Substitutions in a minibinder against a PAS domain-containing protein

The starting design is an 88-residue helical minibinder that lies across the beta strands of its target, a PAS domain-containing protein, and reaches the helix near the target's N-terminus. Every structure and every statement about binding here comes from computational prediction, with nothing measured.

Target sequence: MEEVCEQLKPILEESEQAIYVYLDDDHKICNKKFASLLGYSSAMEWSEIQESLLDTCVEDDGSRETLVSAYQNAVESFTGSCIDVTWKKKNGNNVKTKLILVPYIYNNHLFALHFVSKD

Starting binder sequence: RRRRRRRRRRRRSRRDRREVRRELRELRDLLEEVLDSSGDREEKPRQIRAFLENLFRFIEDNFDDFTDEILDILMEYLREILERLLNN

Predicted complex (target, then binder):
């Protein structure tokens, strides 16, 4: 995970799009644009959230179910997804987004790249 | 005198399929430069960066028109580049 983070971080920061990479709740990174989209002060603040991403950052059960299904498809079939997710911001407000989920495998771990665009 | 500013309708962002195919071909060419083992070792970080910047720009430009076919192609390209980047 650390090697992936170090190599990807500079490139993620140059994109105009909000991006996060997720392995699990303890191993995730994002760029500043995604952190700002959700109202966090830095990418590190978001990455260090220990609680469930689904409970902390996702607004409603529909979005949680959609995101879980997309992740299951990535794990079980190695397929990408285009989905809609409503996020819960740090201040309690929400933001509606579209996202593209792209899986990849490194060292027998599946990582999910998420490209996120505000509606 | 008030000038009415006629707001030009933005062209819908439907990308011409020829243009999309051309961009995917260009991405493939950049990827092949990265994968070429006979190339200059010092050029690889630059080549990887160039590929990823163009990949992210392609995703950004085509975000609303992604098909399953395009997703599959991008997943294959991403797998190859990440294997090179992380397994150096």

From the binder's second helix, F56 and I59 rest on target F115, I59 also meets I100, and R49 forms a salt bridge with target E14. In the following loop, binder F63 covers target K98, L99, I100 and S117, while F66 leans on I100. The third helix runs along the target with L71 on G80 and S81, M75 near F78 and P103, L78 on V102 and L113, L82 on Y104, and L86 against V4, Q7 and Y106. Each step makes one substitution in the binder and is compared with the incumbent, the best design up to that point.

The first step is I59->S, in the second helix, and its predicted effect is negative. Isoleucine lies against target I100 and F115, whereas the serine variant cannot be placed on the target with confidence. A small hydroxyl side chain probably leaves this hydrophobic patch poorly covered. The starting design remains the incumbent.

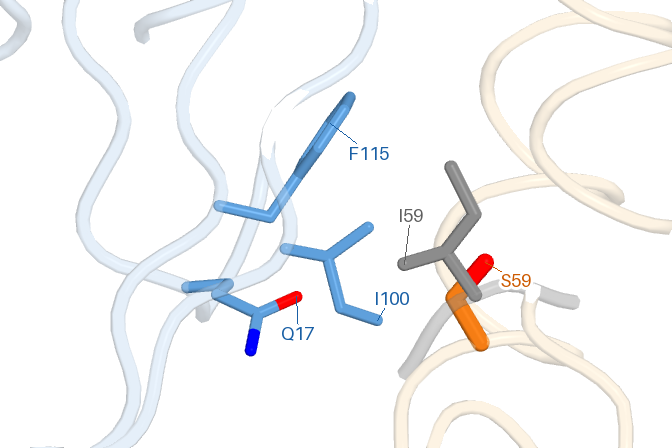
I59->S near target Q17, I100 and F115, with the variant overlaid on the earlier pose; the old side chain is gray, the new one orange and the target's residues blue. The close-ups each come from a single predicted structure, whose polar contacts are dashed; the description keeps to bonds found in a majority of the models.

With R79->N, in the third helix, the modelled interface improves greatly. Arginine has no consistent partner on the target. Asparagine nestles against target F78 and Y104 and hydrogen bonds to the backbone of P103. Other contacts appear too: binder F63 reaches V116, L74 meets V102, and E83 hydrogen bonds to Y104. A short amide is well suited to pairing with an exposed strand backbone, and this anchor may settle the whole helix. The variant becomes the incumbent.

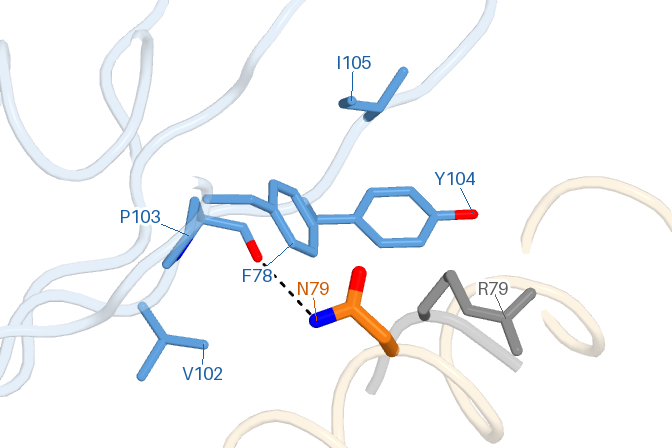
R79->N beside target F78, V102, P103, Y104 and I105.

E83->D, one turn further along, is predicted to be beneficial. Both acids hydrogen bond to target Y104, including a bond involving backbone, but aspartate also sits snugly against the tyrosine. Being one methylene shorter, it may make the same bonds with less slack. Binder F56 loses its contact with target I11 in this model, but the balance is favorable and D83 is carried forward.

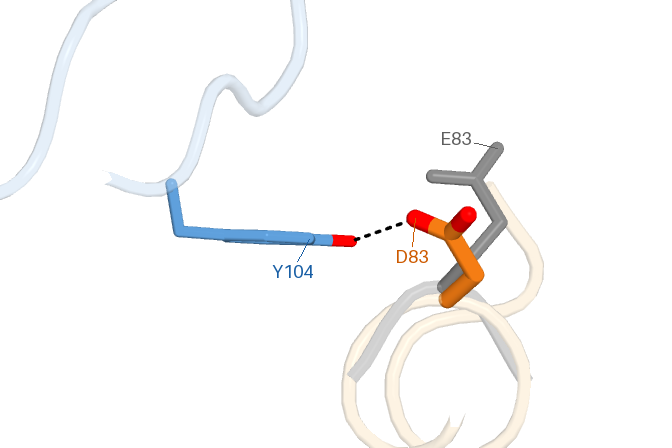
E83->D next to target Y104.

I59->L is expected to hurt badly. In the incumbent, the isoleucine rests on target F115; leucine lies against C82 and I100 instead, and the binder shifts on the target. Binder F63 comes away from I100 and Q17, a change that new contacts from R49 and F56 do not appear to offset. Since leucine is as large and about as hydrophobic as isoleucine, the position seems to depend on side-chain shape as well as on the nonpolar character that serine lacks. I59 stays.

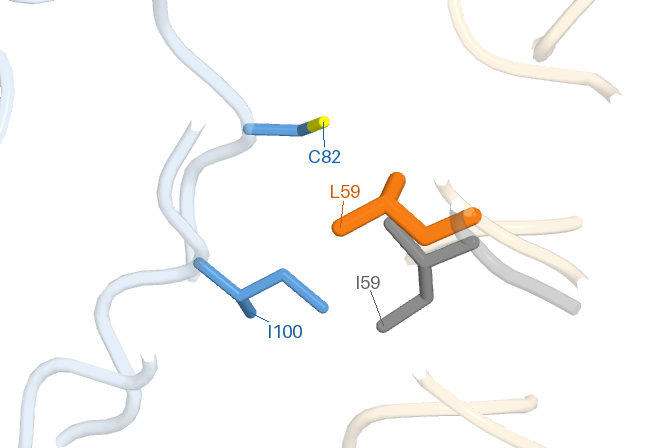
I59->L with target C82 and I100, the old binder overlaid on the new pose.

The predicted effect of L74->K, in the third helix, is strongly negative. Leucine contacts target V102, and with lysine no reliable binding pose emerges. The likely cost is a charge placed against a nonpolar strand surface, where it would lose water and gain no partner. The incumbent is unchanged.

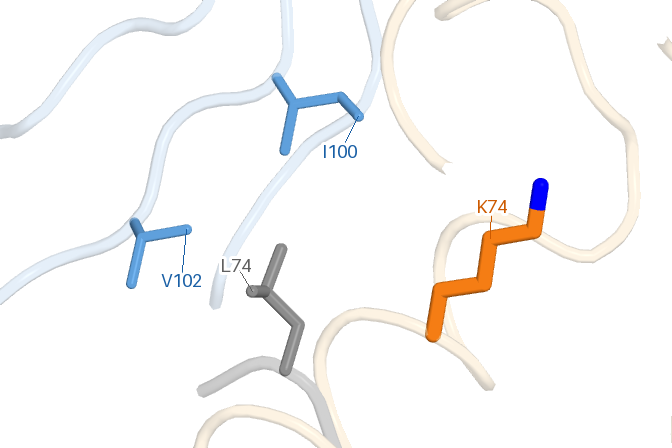
L74->K near target I100 and V102, with the variant overlaid on the earlier pose.

When the loop residue is changed by F63->W, the modelled interface deteriorates sharply. Phenylalanine spans target Q17, K98 to I100, and F115 to S117. Tryptophan keeps K98 to I100 and adds C82, but gives up Q17 and the whole F115 to S117 stretch. Binder I59 also leaves F115, and L74 leaves V102. The larger ring apparently cannot take the seat that lets phenylalanine bridge both strands, so F63 is retained.

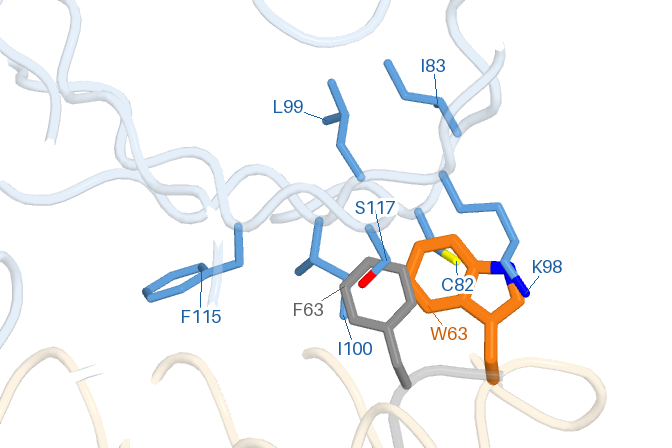
F63->W among target C82, I83, K98, L99, I100, F115 and S117.

L71->F, early in the third helix, is predicted to be highly deleterious. Leucine lies over target G80 and S81. Phenylalanine extends to C82 and I100 as well, but the binder moves, I59 loses target F115, and F63 loses Q17. A rigid aromatic ring here probably pushes the binder out of its preferred seat, so touching more of the target locally brings no net gain. The substitution is dropped.

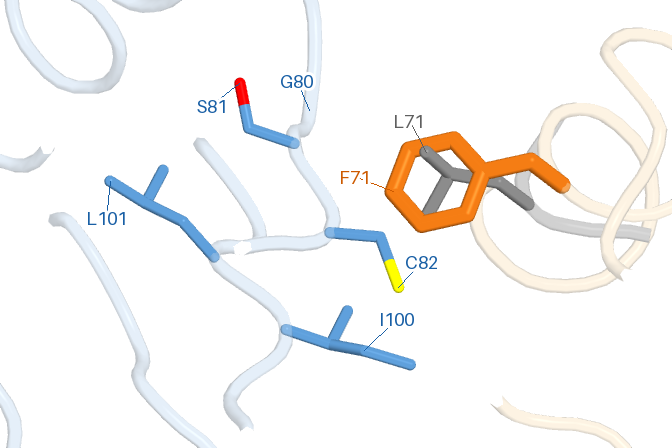
L71->F against target G80, S81, C82, I100 and L101.

L78->V, in the middle of the same helix, is predicted to be neutral. Leucine reaches target V102, L113 and F115, while the shorter valine reaches only V102. The contacts alone do not explain why this loss costs so little, though the surrounding hydrophobic residues may be enough to hold the helix. The incumbent keeps L78.

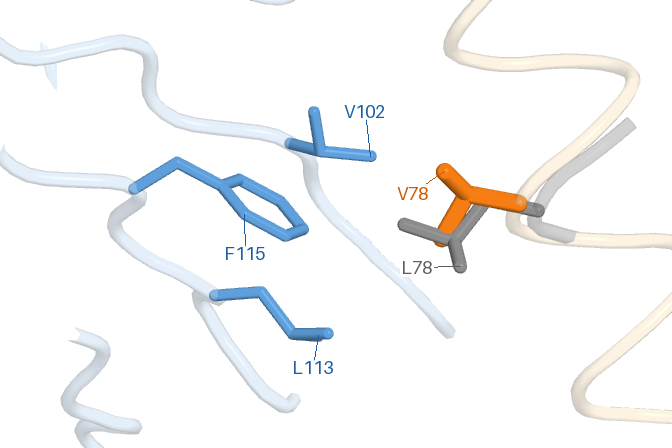
L78->V facing target V102, L113 and F115.

E60->H, in the second helix, is expected to help. Glutamate only grazes E16 and Q17 in a loop of the target. Histidine settles against both and adds a hydrogen bond to Q17 that involves backbone. Its ring offers a flat surface with polar nitrogens, and the exchange also removes a negative charge near target E16; either could contribute. This variant, carrying H60, N79 and D83, becomes the incumbent.

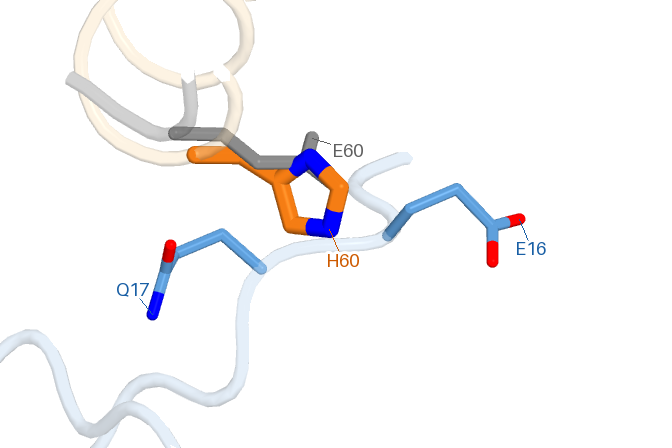
E60->H beside target E16 and Q17.

D68->Q, in the third helix, leaves the modelled interface about as good as before. Aspartate makes no lasting contact with the target, and glutamine merely brushes G80. Further along the helix, binder L85 gains target Q7 while L86 loses its backbone hydrogen bond to Y106. The position seems too peripheral for this polar exchange to matter, and D68 stays.

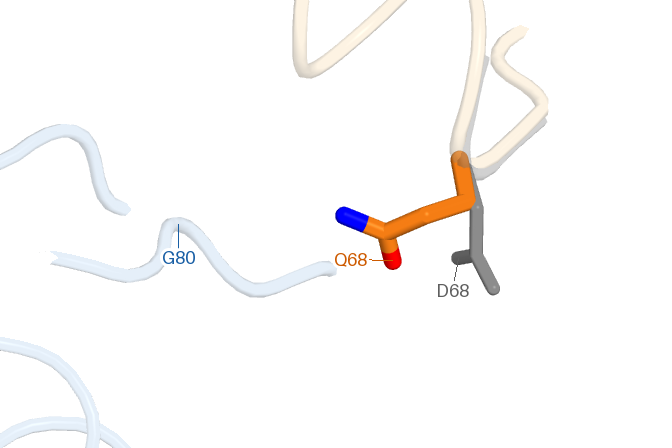
D68->Q near target G80.

For L85->V, near the binder's C-terminus, the predicted effect is negative. Leucine presses on I11 in the target's helix, whereas valine makes only glancing contact with I11 and Q7. The shorter side chain probably cannot span the gap, and valine is also less favorable in a helix. L85 is kept.

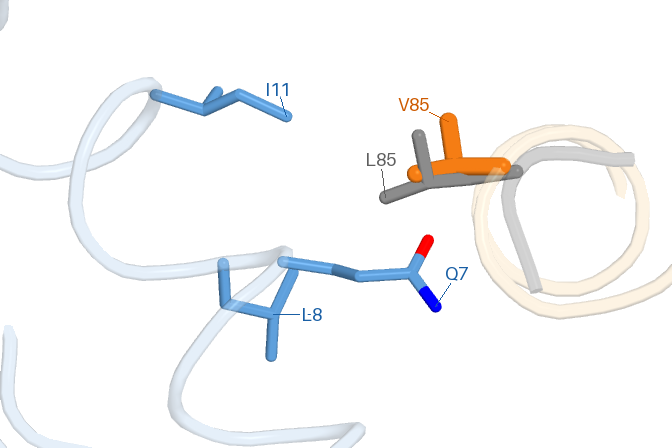
L85->V opposite target Q7, L8 and I11.

L71->V is predicted to make little difference. Valine keeps target G80 and trades S81 for I100. At the end of the chain, binder N88 gains hydrogen bonds to target Y104 and the I105 backbone and leans on Y106, while L86 loses its backbone bond to Y106. In contrast to phenylalanine, a small aliphatic side chain seems to fit here without displacing the binder. The incumbent stands.

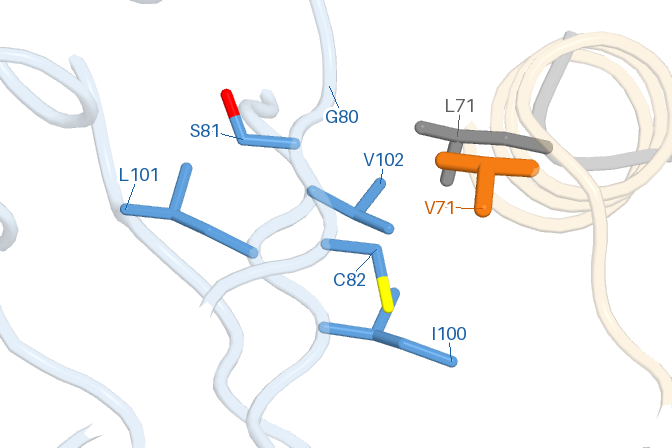
L71->V with target G80, S81, C82, I100, L101 and V102.

T67->D, in the loop before the third helix, is expected neither to help nor to hurt. Neither threonine nor aspartate engages the target consistently, so the added charge presumably stays in solvent. T67 remains.

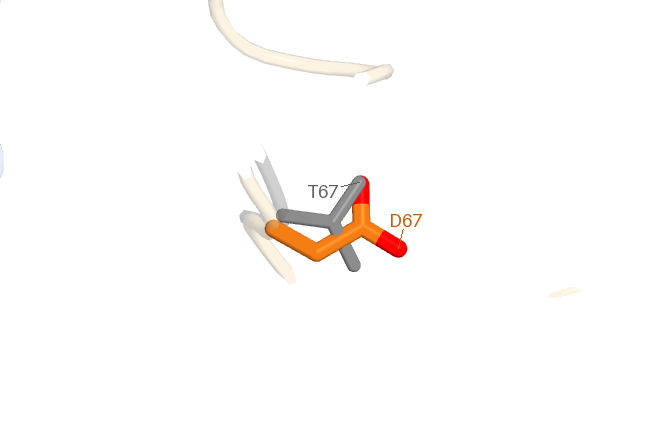
T67->D, with no target residue close enough to be drawn.

The predicted effect of L78->I is negligible. Isoleucine contacts target V102 and F115, just as leucine does in the current incumbent. Binder L85 picks up target Q7, and L86 picks up E3 while losing its backbone hydrogen bond to Y106. Together with the valine result, this suggests that position 78 accepts a range of aliphatic shapes. The substitution is not carried forward.

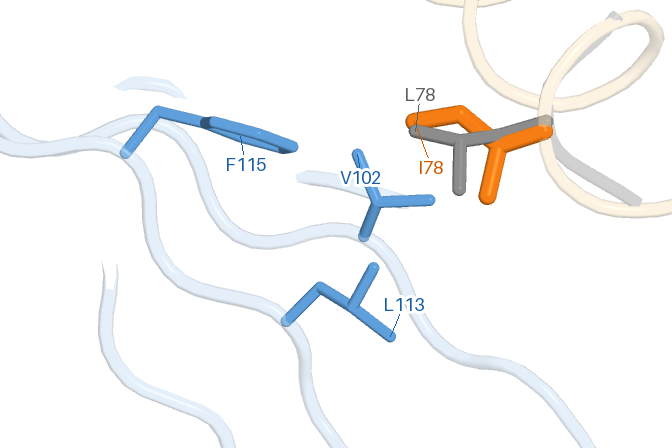
L78->I facing target V102, L113 and F115.

With L71->I, the modelled interface neither improves nor deteriorates appreciably. Isoleucine holds on to target G80 and exchanges S81 for C82, and again binder L85 gains Q7 as L86 loses its backbone bond to Y106. Leucine, valine and isoleucine all serve here, which points to bulk or rigidity as the trouble with phenylalanine. The incumbent keeps L71.

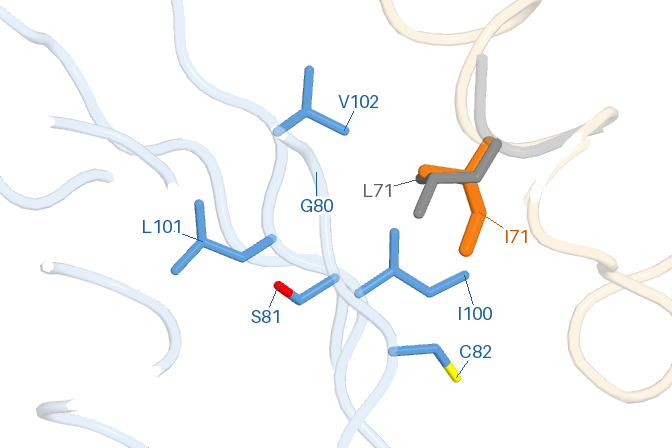
L71->I with target G80, S81, C82, I100, L101 and V102.

F56->T, in the second helix, is predicted to be severely deleterious. Phenylalanine fills a largely hydrophobic site formed by target I11, L12, S15, I19 and F115, where the target's helix meets its strands. Threonine leaves all of these and instead touches and hydrogen bonds to Q17, while binder H60 and F63 lose their own hold on that residue. A salt bridge appears between binder D64 and target K98, but the new polar contacts seem a poor exchange for a buried aromatic ring. F56 is retained.

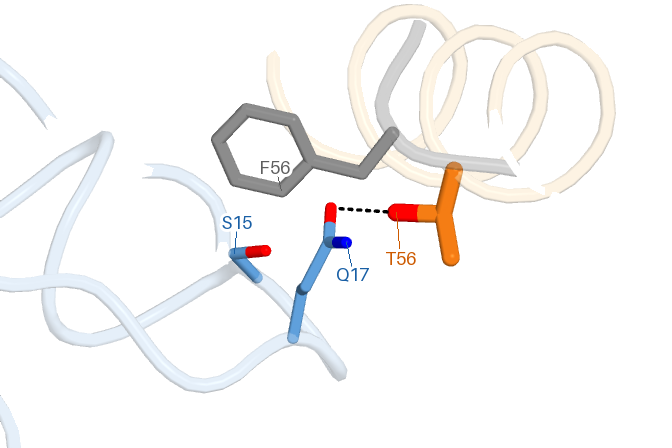
F56->T near target S15 and Q17, the old binder overlaid on the new pose.

The best design overall carries R79->N, E83->D and E60->H, and its modelled interface is confidently placed and far better than that of the starting design.

Final binder sequence: RRRRRRRRRRRRSRRDRREVRRELRELRDLLEEVLDSSGDREEKPRQIRAFLENLFRFIHDNFDDFTDEILDILMEYLNEILDRLLNN

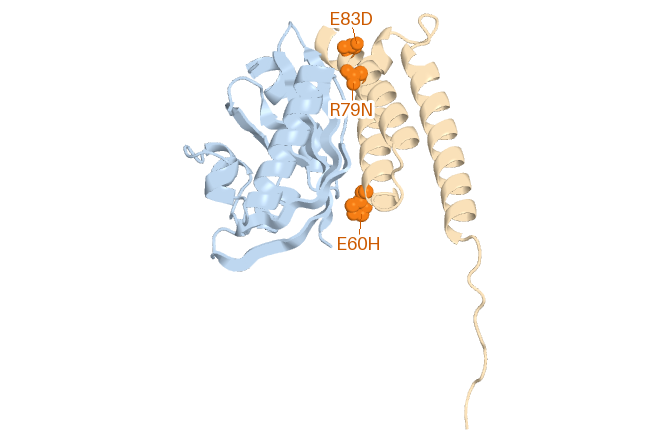
The whole final complex, with the target pale blue, the binder pale orange and the side chains that differ from the start as orange spheres.

Against this target, the predictions favor a closely fitted hydrophobic center. Binder F56 supplies an aromatic ring for the site between target I11, I19 and F115, I59 a beta-branched hydrophobe on F115, and F63 a ring that bridges the strands carrying I100 and V116. Leucine suits position 74, over target V102, and position 85, where it has the length to reach target I11. Positions 71 and 78 accept leucine, isoleucine or valine, and the polar substitutions tried at 67 and 68 make little predicted difference.

Around that center, the predicted gains come from compact polar side chains that both touch the target and hydrogen bond to it: above all N79 at the backbone of target P103, along with D83 at Y104 and H60 at the E16 and Q17 loop. The predictions disfavor small polar residues at 56 or 59, even the similar leucine at 59, lysine at 74, a shorter side chain at 85, and larger aromatic rings at 63 or 71.